The binder covered a patch of a C_GCAxxG_C_C family protein from Eggerthella. One side of the patch was a helix near the N terminus, where lysine and arginine flanked small hydrophobic residues. The other was a proline-rich loop bearing a phenylalanine, followed by a second helix.

Target sequence: MGDKAKEAVRLYAKGCTCAQSVLVPFADELGLDEDAALKLAEGYGGGFAATQEMCGAMVSATAIVSHRYSTGVPGDLEGRAVVFGKVRAALGEFEQKYHGVTCFDVLKGERPVPFKCAEKVKDAALIVEKMQKESDAATA

Starting design, a 116-residue nanobody: QVQLQESGGGLVQPGGSLRLSCAASGDTSDLVFEGWYRQSPGKQRELVATINLRDATYHVYSVKGRFTISRENAKNAWYLQMNSLKPEDTGVYYCHALDLDVRESWGQGTQVTVSS

Predicted complex (target, then binder):
């Protein structure tokens, strides 16, 4: 298990939301200190403030992927296609295991309880780490 | 590897109390959640209570206010204080731990029987 995925699980066990847990280990790469990353991510927990919409762990994974691979240029359609392709690949991998990408689907309609999503937090962080490692090796 | 051993189960009358103990041995430094599950005859094992790295606790609704999880890190142990016991609390109680790699460990179970 990668270092970022272990730290994500540790943060989750300290009471971070799933979204905070995945985002914070990547904060340096995002140009954020820990406090800023915690504040930015908190509201996505429980699938957007416990409404059980998009999985908060995967919201954070998407943010990390977007930041790493975006050109940052508005209207760059070729660059956008690259980012969208990588985000779709990450979502596809998550969906293959959990048969959905929403908090509702991942929890099979149950309400979020503390501690239940440790594996989803781990997997979201692993998906990002794996993608970055493979991408870095290809461009070296 | 972590080994878990429960103790404190038994037969008790409705309204009575029991205190379950879980002793952990082995590589306990990476445990991040500790808890208790129970299994009634013919039913699936269900969460009862859990405690995280910062001593935050969660209890399922059916036991809230009657059961209290606690942890004693110096002894690698956690406990379930069960008060105001009801016949529906009857079952096998298992201690449970999750480590940093999301690896689960389970005890062998201790029987709790609440009978008049």
């Amino acid at each position: 298990m990668g270092d970022k995925a272990k730290e994500a699980v540790r943060l989750y066990a300290k009471g971070c939301t799933c979204a905070q847990s995945v985002l914070v280990p990547f904060a340096d790469e995002l140009g954020l200190d820990e406090d800023a990353a915690l504040k930015l991510a908190e509201g996505y927990g429980g699938g957007f403030a416990a409404t059980q919409e998009m999985c908060g762990a995967m919201v954070s994974a998407t943010a990390i992927v977007s930041h790493r691979y975006s050109t940052g240029v508005p209207g760059d359609l070729e660059g956008r296609a690259v980012v969208f392709g990588k985000v779709r690949a990450a979502l596809g991998e998550f969906e293959q295991k959990y048969h959905g990408v929403t908090c509702f689907d991942v929890l099979k309609g149950e309400r979020p309880v503390p501690f239940k999503c440790a594996e989803k937090v781990k997997d979201a962080a692993l998906i990002v780490e794996k993608m970055q490692k493979e991408s870095d090796a290809a461009t070296a | 590897q972590v080994q878990l051993q429960e103790s404190g189960g038994g037969l008790v009358q409705p309204g009575g109390s029991l205190r379950l103990s879980c002793a952990a041995s082995g590589d306990t430094s990476d445990l991040v959640f500790e808890g208790w599950y129970r299994q009634s005859p013919g039913k699936q094992r269900e969460l009862v209570a859990t405690i995280n790295l910062r001593d935050a606790t969660y209890h399922v609704y059916s036991v809230k206010g009657r059961f209290t999880i606690s942890r004693e890190n110096a002894k690698n142990a956690w406990y379930l204080q069960m008060n105001s016991l009801k016949p529906e609390d009857t079952g096998v109680y298992y201690c449970h731990a999750l480590d940093l790699d999301v690896r689960e460990s389970w005890g062998q179970g201790t029987q709790v029987t609440v009978s008049s």

Residues are numbered sequentially along each chain, not by an antibody scheme. All structures and binding outcomes here were computed, and none was measured in the lab. Each variant was built on the current lead and compared with it.

## Variant 1: T50D and D101S

This pair ranked worse than the starting design. In the binder's CDR2, Thr50 had rested against target Phe115, which the aspartate only grazed. In CDR3, Asp101 had contacted target Met1 and formed a salt bridge with Lys6, while serine kept only marginal contact. Either a charge beside an aromatic ring or the missing ion pair could explain the decline.

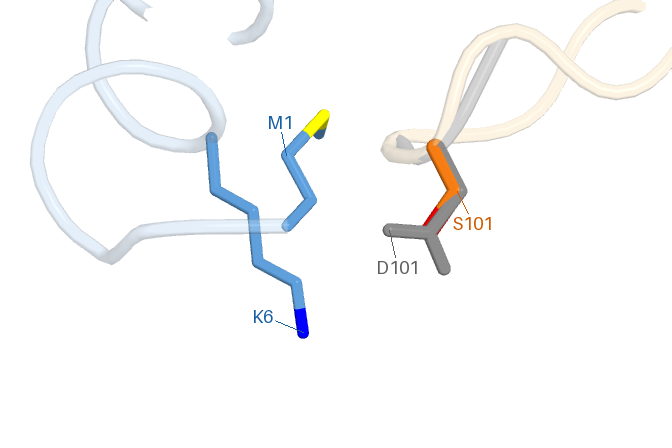
D101S is shown with target Met1 and Lys6, with the old side chain gray, the new one orange and target residues blue. Here and below, any dashes link polar atoms that lie close in one sampled model; the text follows the consensus of the predictions, so the two can differ.

## Variant 2: L53A and L100I

Predicted affinity decreased sharply, and the binder could not be placed reliably. Leu53 in CDR2 had lain against target Ala13 and Lys14, with a main-chain hydrogen bond to Ala13. Leu100 in CDR3 had covered target Lys6, Val9 and Arg10. Alanine removes most of a leucine's hydrophobic surface and isoleucine reshapes it, but their effects could not be separated.

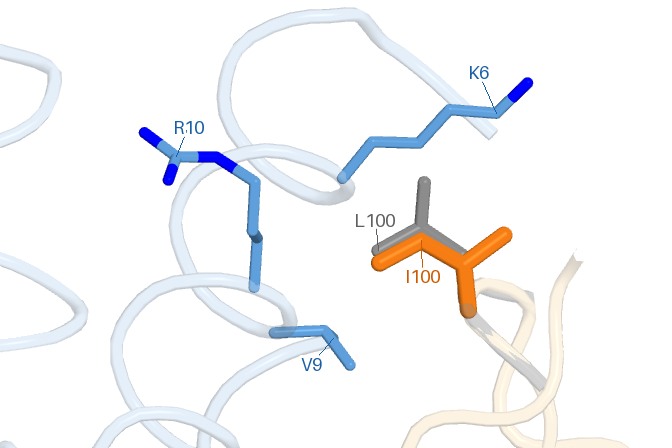
L100I is shown with target Lys6, Val9 and Arg10.

## Variant 3: L53D and Y58K

The variant scored far below the current lead and had no dependable binding geometry. Both changes put charges where CDR2 had made largely nonpolar contacts: Leu53 with target Ala13 and Lys14, and Tyr58 with target Val113 and Pro114. Either substitution may have been a poor match for those surfaces.

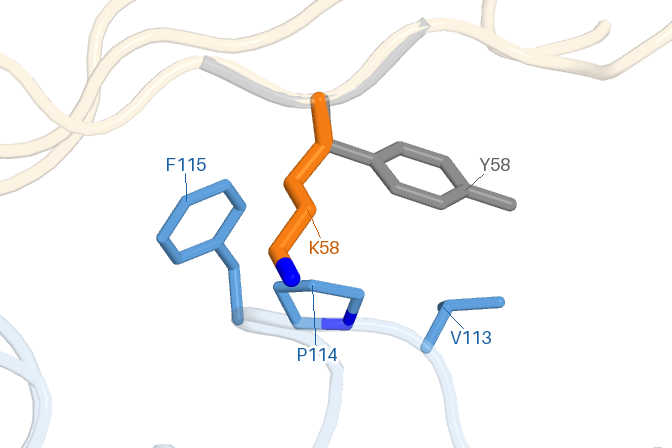
Y58K is shown with target Val113, Pro114 and Phe115, with the variant laid onto the earlier design's pose.

## Variant 4: L100S and D101E

Together these changes were predicted to be beneficial, and both were carried forward. Binder Ser100 still met target Lys6 and Arg10 but gave up leucine's contact with Val9. Glu101 stayed against target Met1 without the salt bridge to Lys6 in this model, and binder Arg54 came close to the like-charged target Lys14. These contacts did not explain the gain.

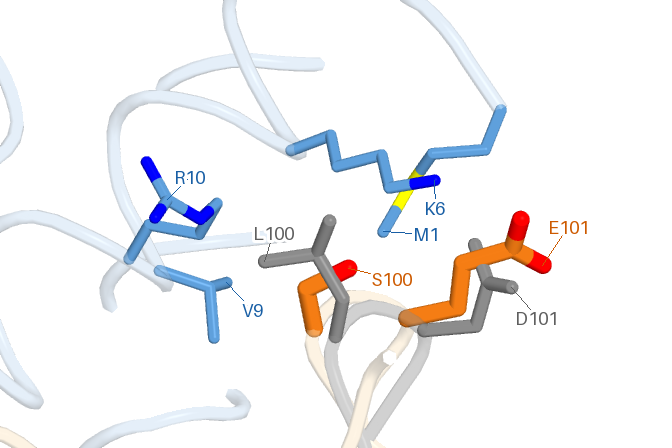
L100S and D101E are shown with target Met1, Lys6, Val9 and Arg10.

## Variant 5: F33M

The predicted effect was negative. Phe33 in CDR1 had spanned target Tyr12, Ala13 and Phe115, linking the helix to the loop, whereas methionine reached only Phe115. Binder Val32 and Leu98 gained contact with Phe115 as Leu47 and Thr50 lost it. A flexible chain probably bridged this site less well than a flat ring.

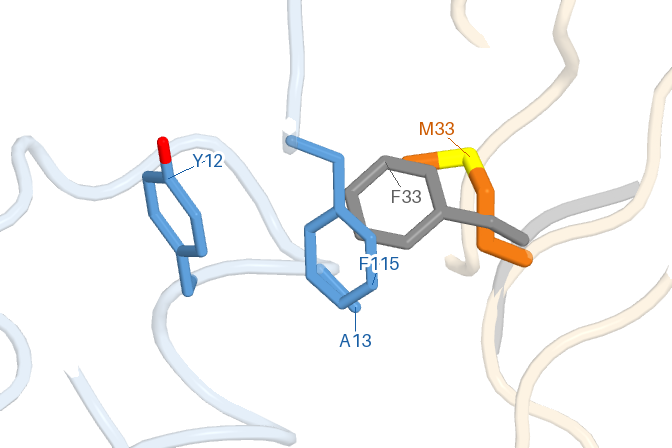
F33M is shown with target Tyr12, Ala13 and Phe115.

## Variant 6: N52I

This single change ranked far worse. Asn52 in CDR2 had hydrogen-bonded to the backbone of target Ala13. Isoleucine touched Ala13 and Phe115 but could not make that bond. Binder Val32 also lost target Ala13, Phe33 lost Tyr12, and Leu47 lost Phe115. A branched, nonpolar side chain may have suited this spot beside the target backbone poorly and displaced its neighbours.

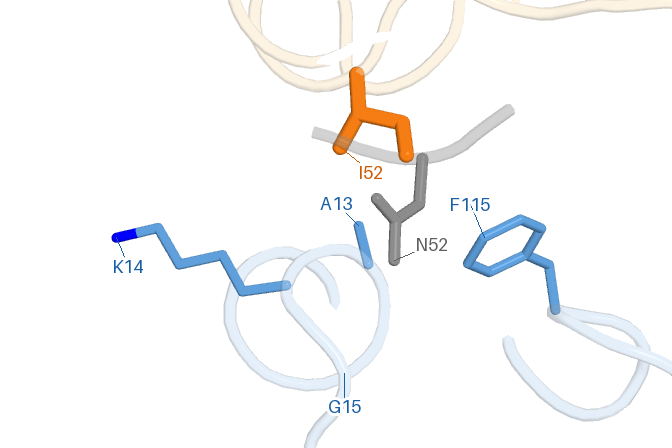
N52I is shown with target Ala13, Lys14, Gly15 and Phe115.

## Variant 7: Y58N

Predicted affinity decreased. Binder Tyr58 had leaned on target Val113 and Pro114, while the shorter asparagine made no consistent contact. Binder Phe33, Leu47 and Leu98 picked up contacts along the same loop, evidently without compensating. Aromatic rings stack well on proline, which may be what tyrosine contributed.

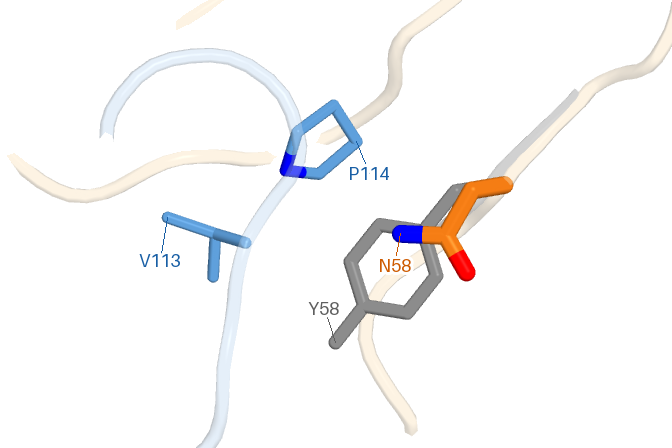
Y58N is shown with target Val113 and Pro114.

## Variant 8: Y58P and L98V

The pair was predicted to be strongly deleterious, leaving the binder's position uncertain. Proline removed the binder's aromatic ring from target Val113 and Pro114 and may also have strained the backbone. Leu98 in CDR3 had only brushed target Ala118, though shortening it could have altered the loop's shape.

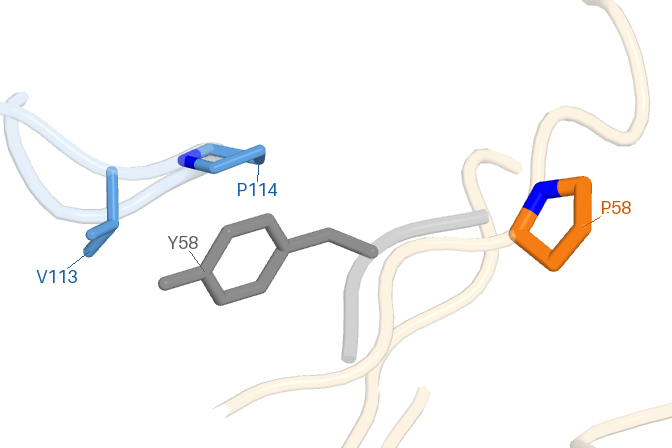
Y58P is shown with target Val113 and Pro114, with the variant laid onto the earlier design's pose.

## Variant 9: L53E and L98N

This combination scored far below the current lead, and no trustworthy complex emerged. Glutamate at binder position 53 might have complemented target Lys14, but it replaced the leucine covering that residue and Ala13. Asparagine made position 98, near target Ala118, polar as well. Any electrostatic benefit was apparently too small to offset the loss of these leucines.

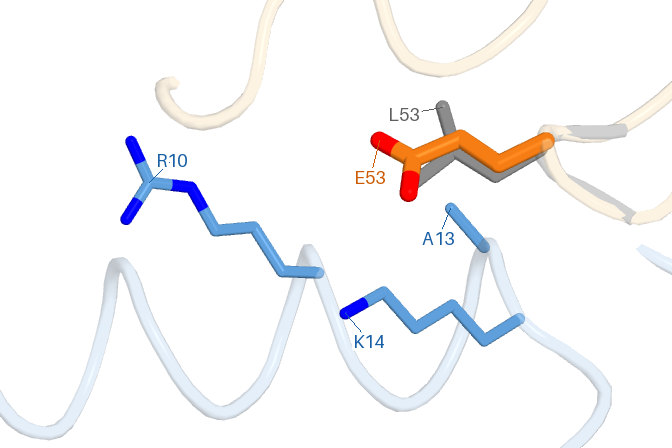
L53E is shown with target Arg10, Ala13 and Lys14.

## Variant 10: D30E and N52G

The variant ranked worse. Asp30 in CDR1 had formed a salt bridge with target Lys6, while the longer glutamate only skimmed Lys6 and Arg10. Glycine at binder position 52 lost the hydrogen bond to target Ala13 and most of the contact with it. Both positions loosened, so neither could be singled out.

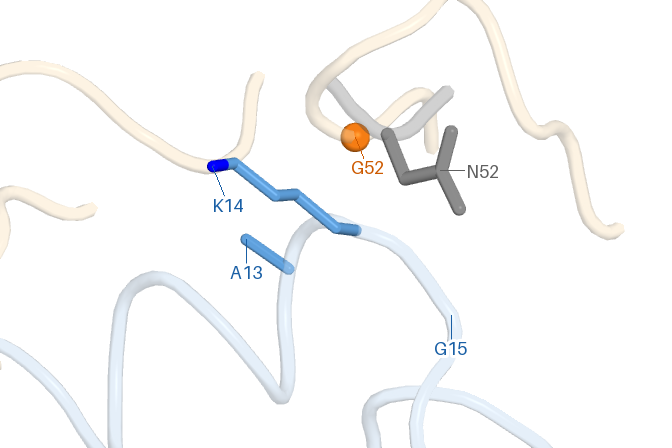
N52G is shown with target Ala13, Lys14 and Gly15.

## Variant 11: F33Y and N52D

Predicted affinity increased, and this variant became the current lead. Binder Tyr33 kept the ring against target Ala13 and Phe115 and added a hydrogen bond to the backbone of Tyr12. Asp52 stayed against Ala13 without asparagine's hydrogen bond, so that bond was dispensable in this setting.

Binder Val32 and Leu53 also gained contact with target Arg10, and the like-charge approach of binder Arg54 to target Lys14 disappeared. Tyrosine's hydroxyl and the extra negative charge near a basic helix were both plausible contributors.

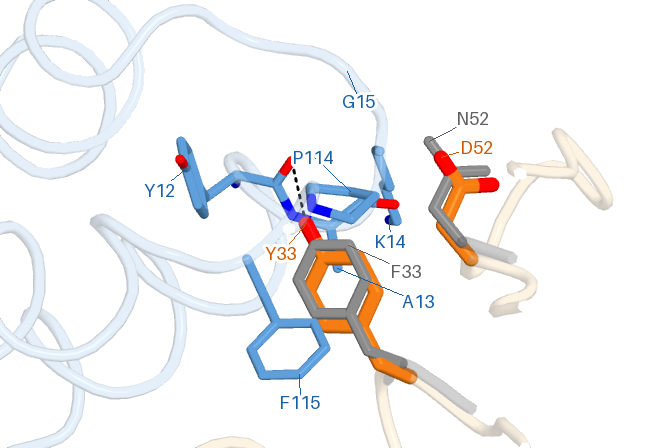
F33Y and N52D are shown with target Tyr12, Ala13, Lys14, Gly15, Pro114 and Phe115.

## Variant 12: S29P and V32Y

The predicted effect was strongly negative, with no reliable placement of the binder. In CDR1, Val32 had fitted against target Arg10 and Ala13, and Ser29 had been at the fringe of Arg10. Tyrosine may have been too large for the valine's space, or proline may have distorted the loop.

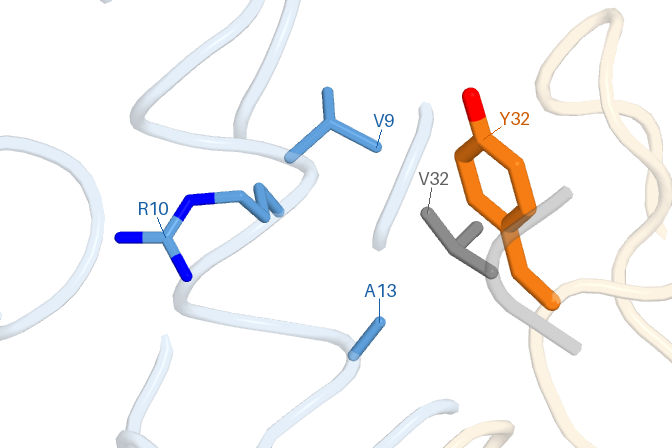
V32Y is shown with target Val9, Arg10 and Ala13.

## Variant 13: S100V

This change scored above the current lead and was kept. Binder Val100 met the same target residues as serine, Lys6 and Arg10. A salt bridge between binder Glu101 and target Lys6, present in the preceding lead's model, was lost. Valine may have covered the aliphatic stems of the two basic side chains better. The earlier results with leucine and isoleucine, though confounded by other changes, gave no support to adding further bulk.

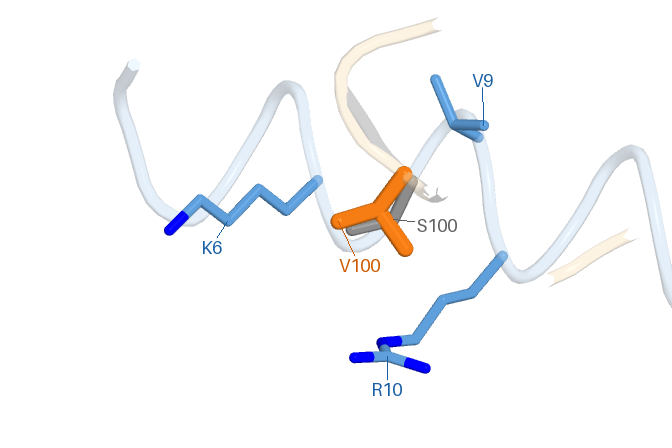
S100V is shown with target Lys6, Val9 and Arg10.

## Variant 14: Y33K and E101R

These changes ranked far worse, and the modelled complex became unreliable. Lysine removed the binder ring that met target Ala13 and Phe115, along with the hydrogen bond to Tyr12. Arginine reversed the binder's charge beside target Met1 and Lys6. Lost aromatic contact and repulsion from the basic helix could each have contributed.

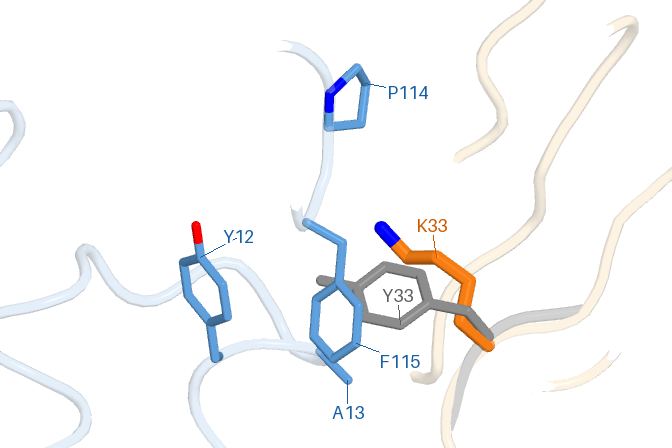
Y33K is shown with target Tyr12, Ala13, Pro114 and Phe115.

## Variant 15: Y33V

Valine was predicted to be deleterious. It kept contact with target Phe115 but lost Ala13 and the hydrogen bond to Tyr12. Binder Val32, Thr50 and His96 also lost their respective contacts with target Arg10, Pro114 and Phe115. As with methionine, being hydrophobic seemed insufficient without a ring's reach.

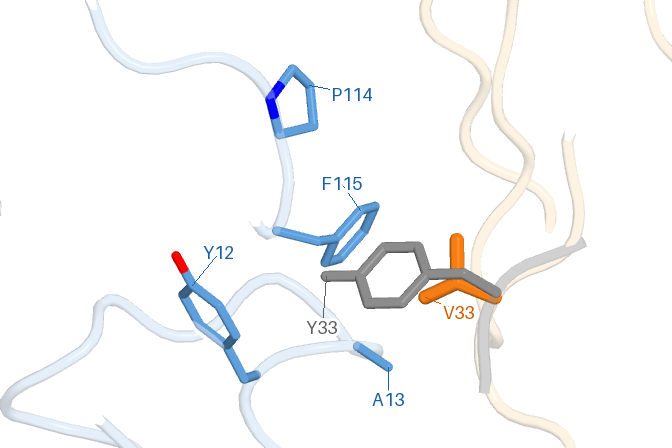
Y33V is shown with target Tyr12, Ala13, Pro114 and Phe115.

## What the predictions favored

The best design was variant 13, carrying F33Y, N52D, L100V and D101E. It ranked far better than the start and had a confidently predicted interface.

Final sequence: QVQLQESGGGLVQPGGSLRLSCAASGDTSDLVYEGWYRQSPGKQRELVATIDLRDATYHVYSVKGRFTISRENAKNAWYLQMNSLKPEDTGVYYCHALDVEVRESWGQGTQVTVSS

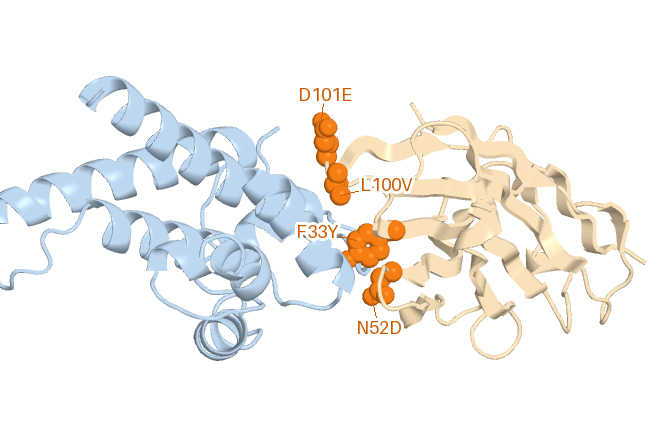
The whole final complex is shown with the target pale blue, the binder pale orange and the side chains that differ from the start as orange spheres.

The modelled interface centred on target Ala13 and Phe115. Single changes supported an aromatic ring at binder position 33 to span them, tyrosine at 58 against target Pro114, and valine over serine at 100 against Lys6 and Arg10. The best combination had Tyr33 bonding to the target backbone and a short polar residue, aspartate, at 52.

Paired changes gave weaker evidence for keeping binder Leu53, Leu98 and a compact Val32, and for acidic residues at 30 and 101 facing the basic helix. In the final model, binder Asp30 paired with target Arg10. Binder Val102, never varied, contacted target Val9, Ala118, Glu119 and Lys122.

The predictions argued against nonaromatic residues at 33, isoleucine at 52 and removal of the ring at 58. Less directly, they disfavored shortening or charging Leu53, introducing prolines at 29 or 58, and adding positive charge near the target's basic helix.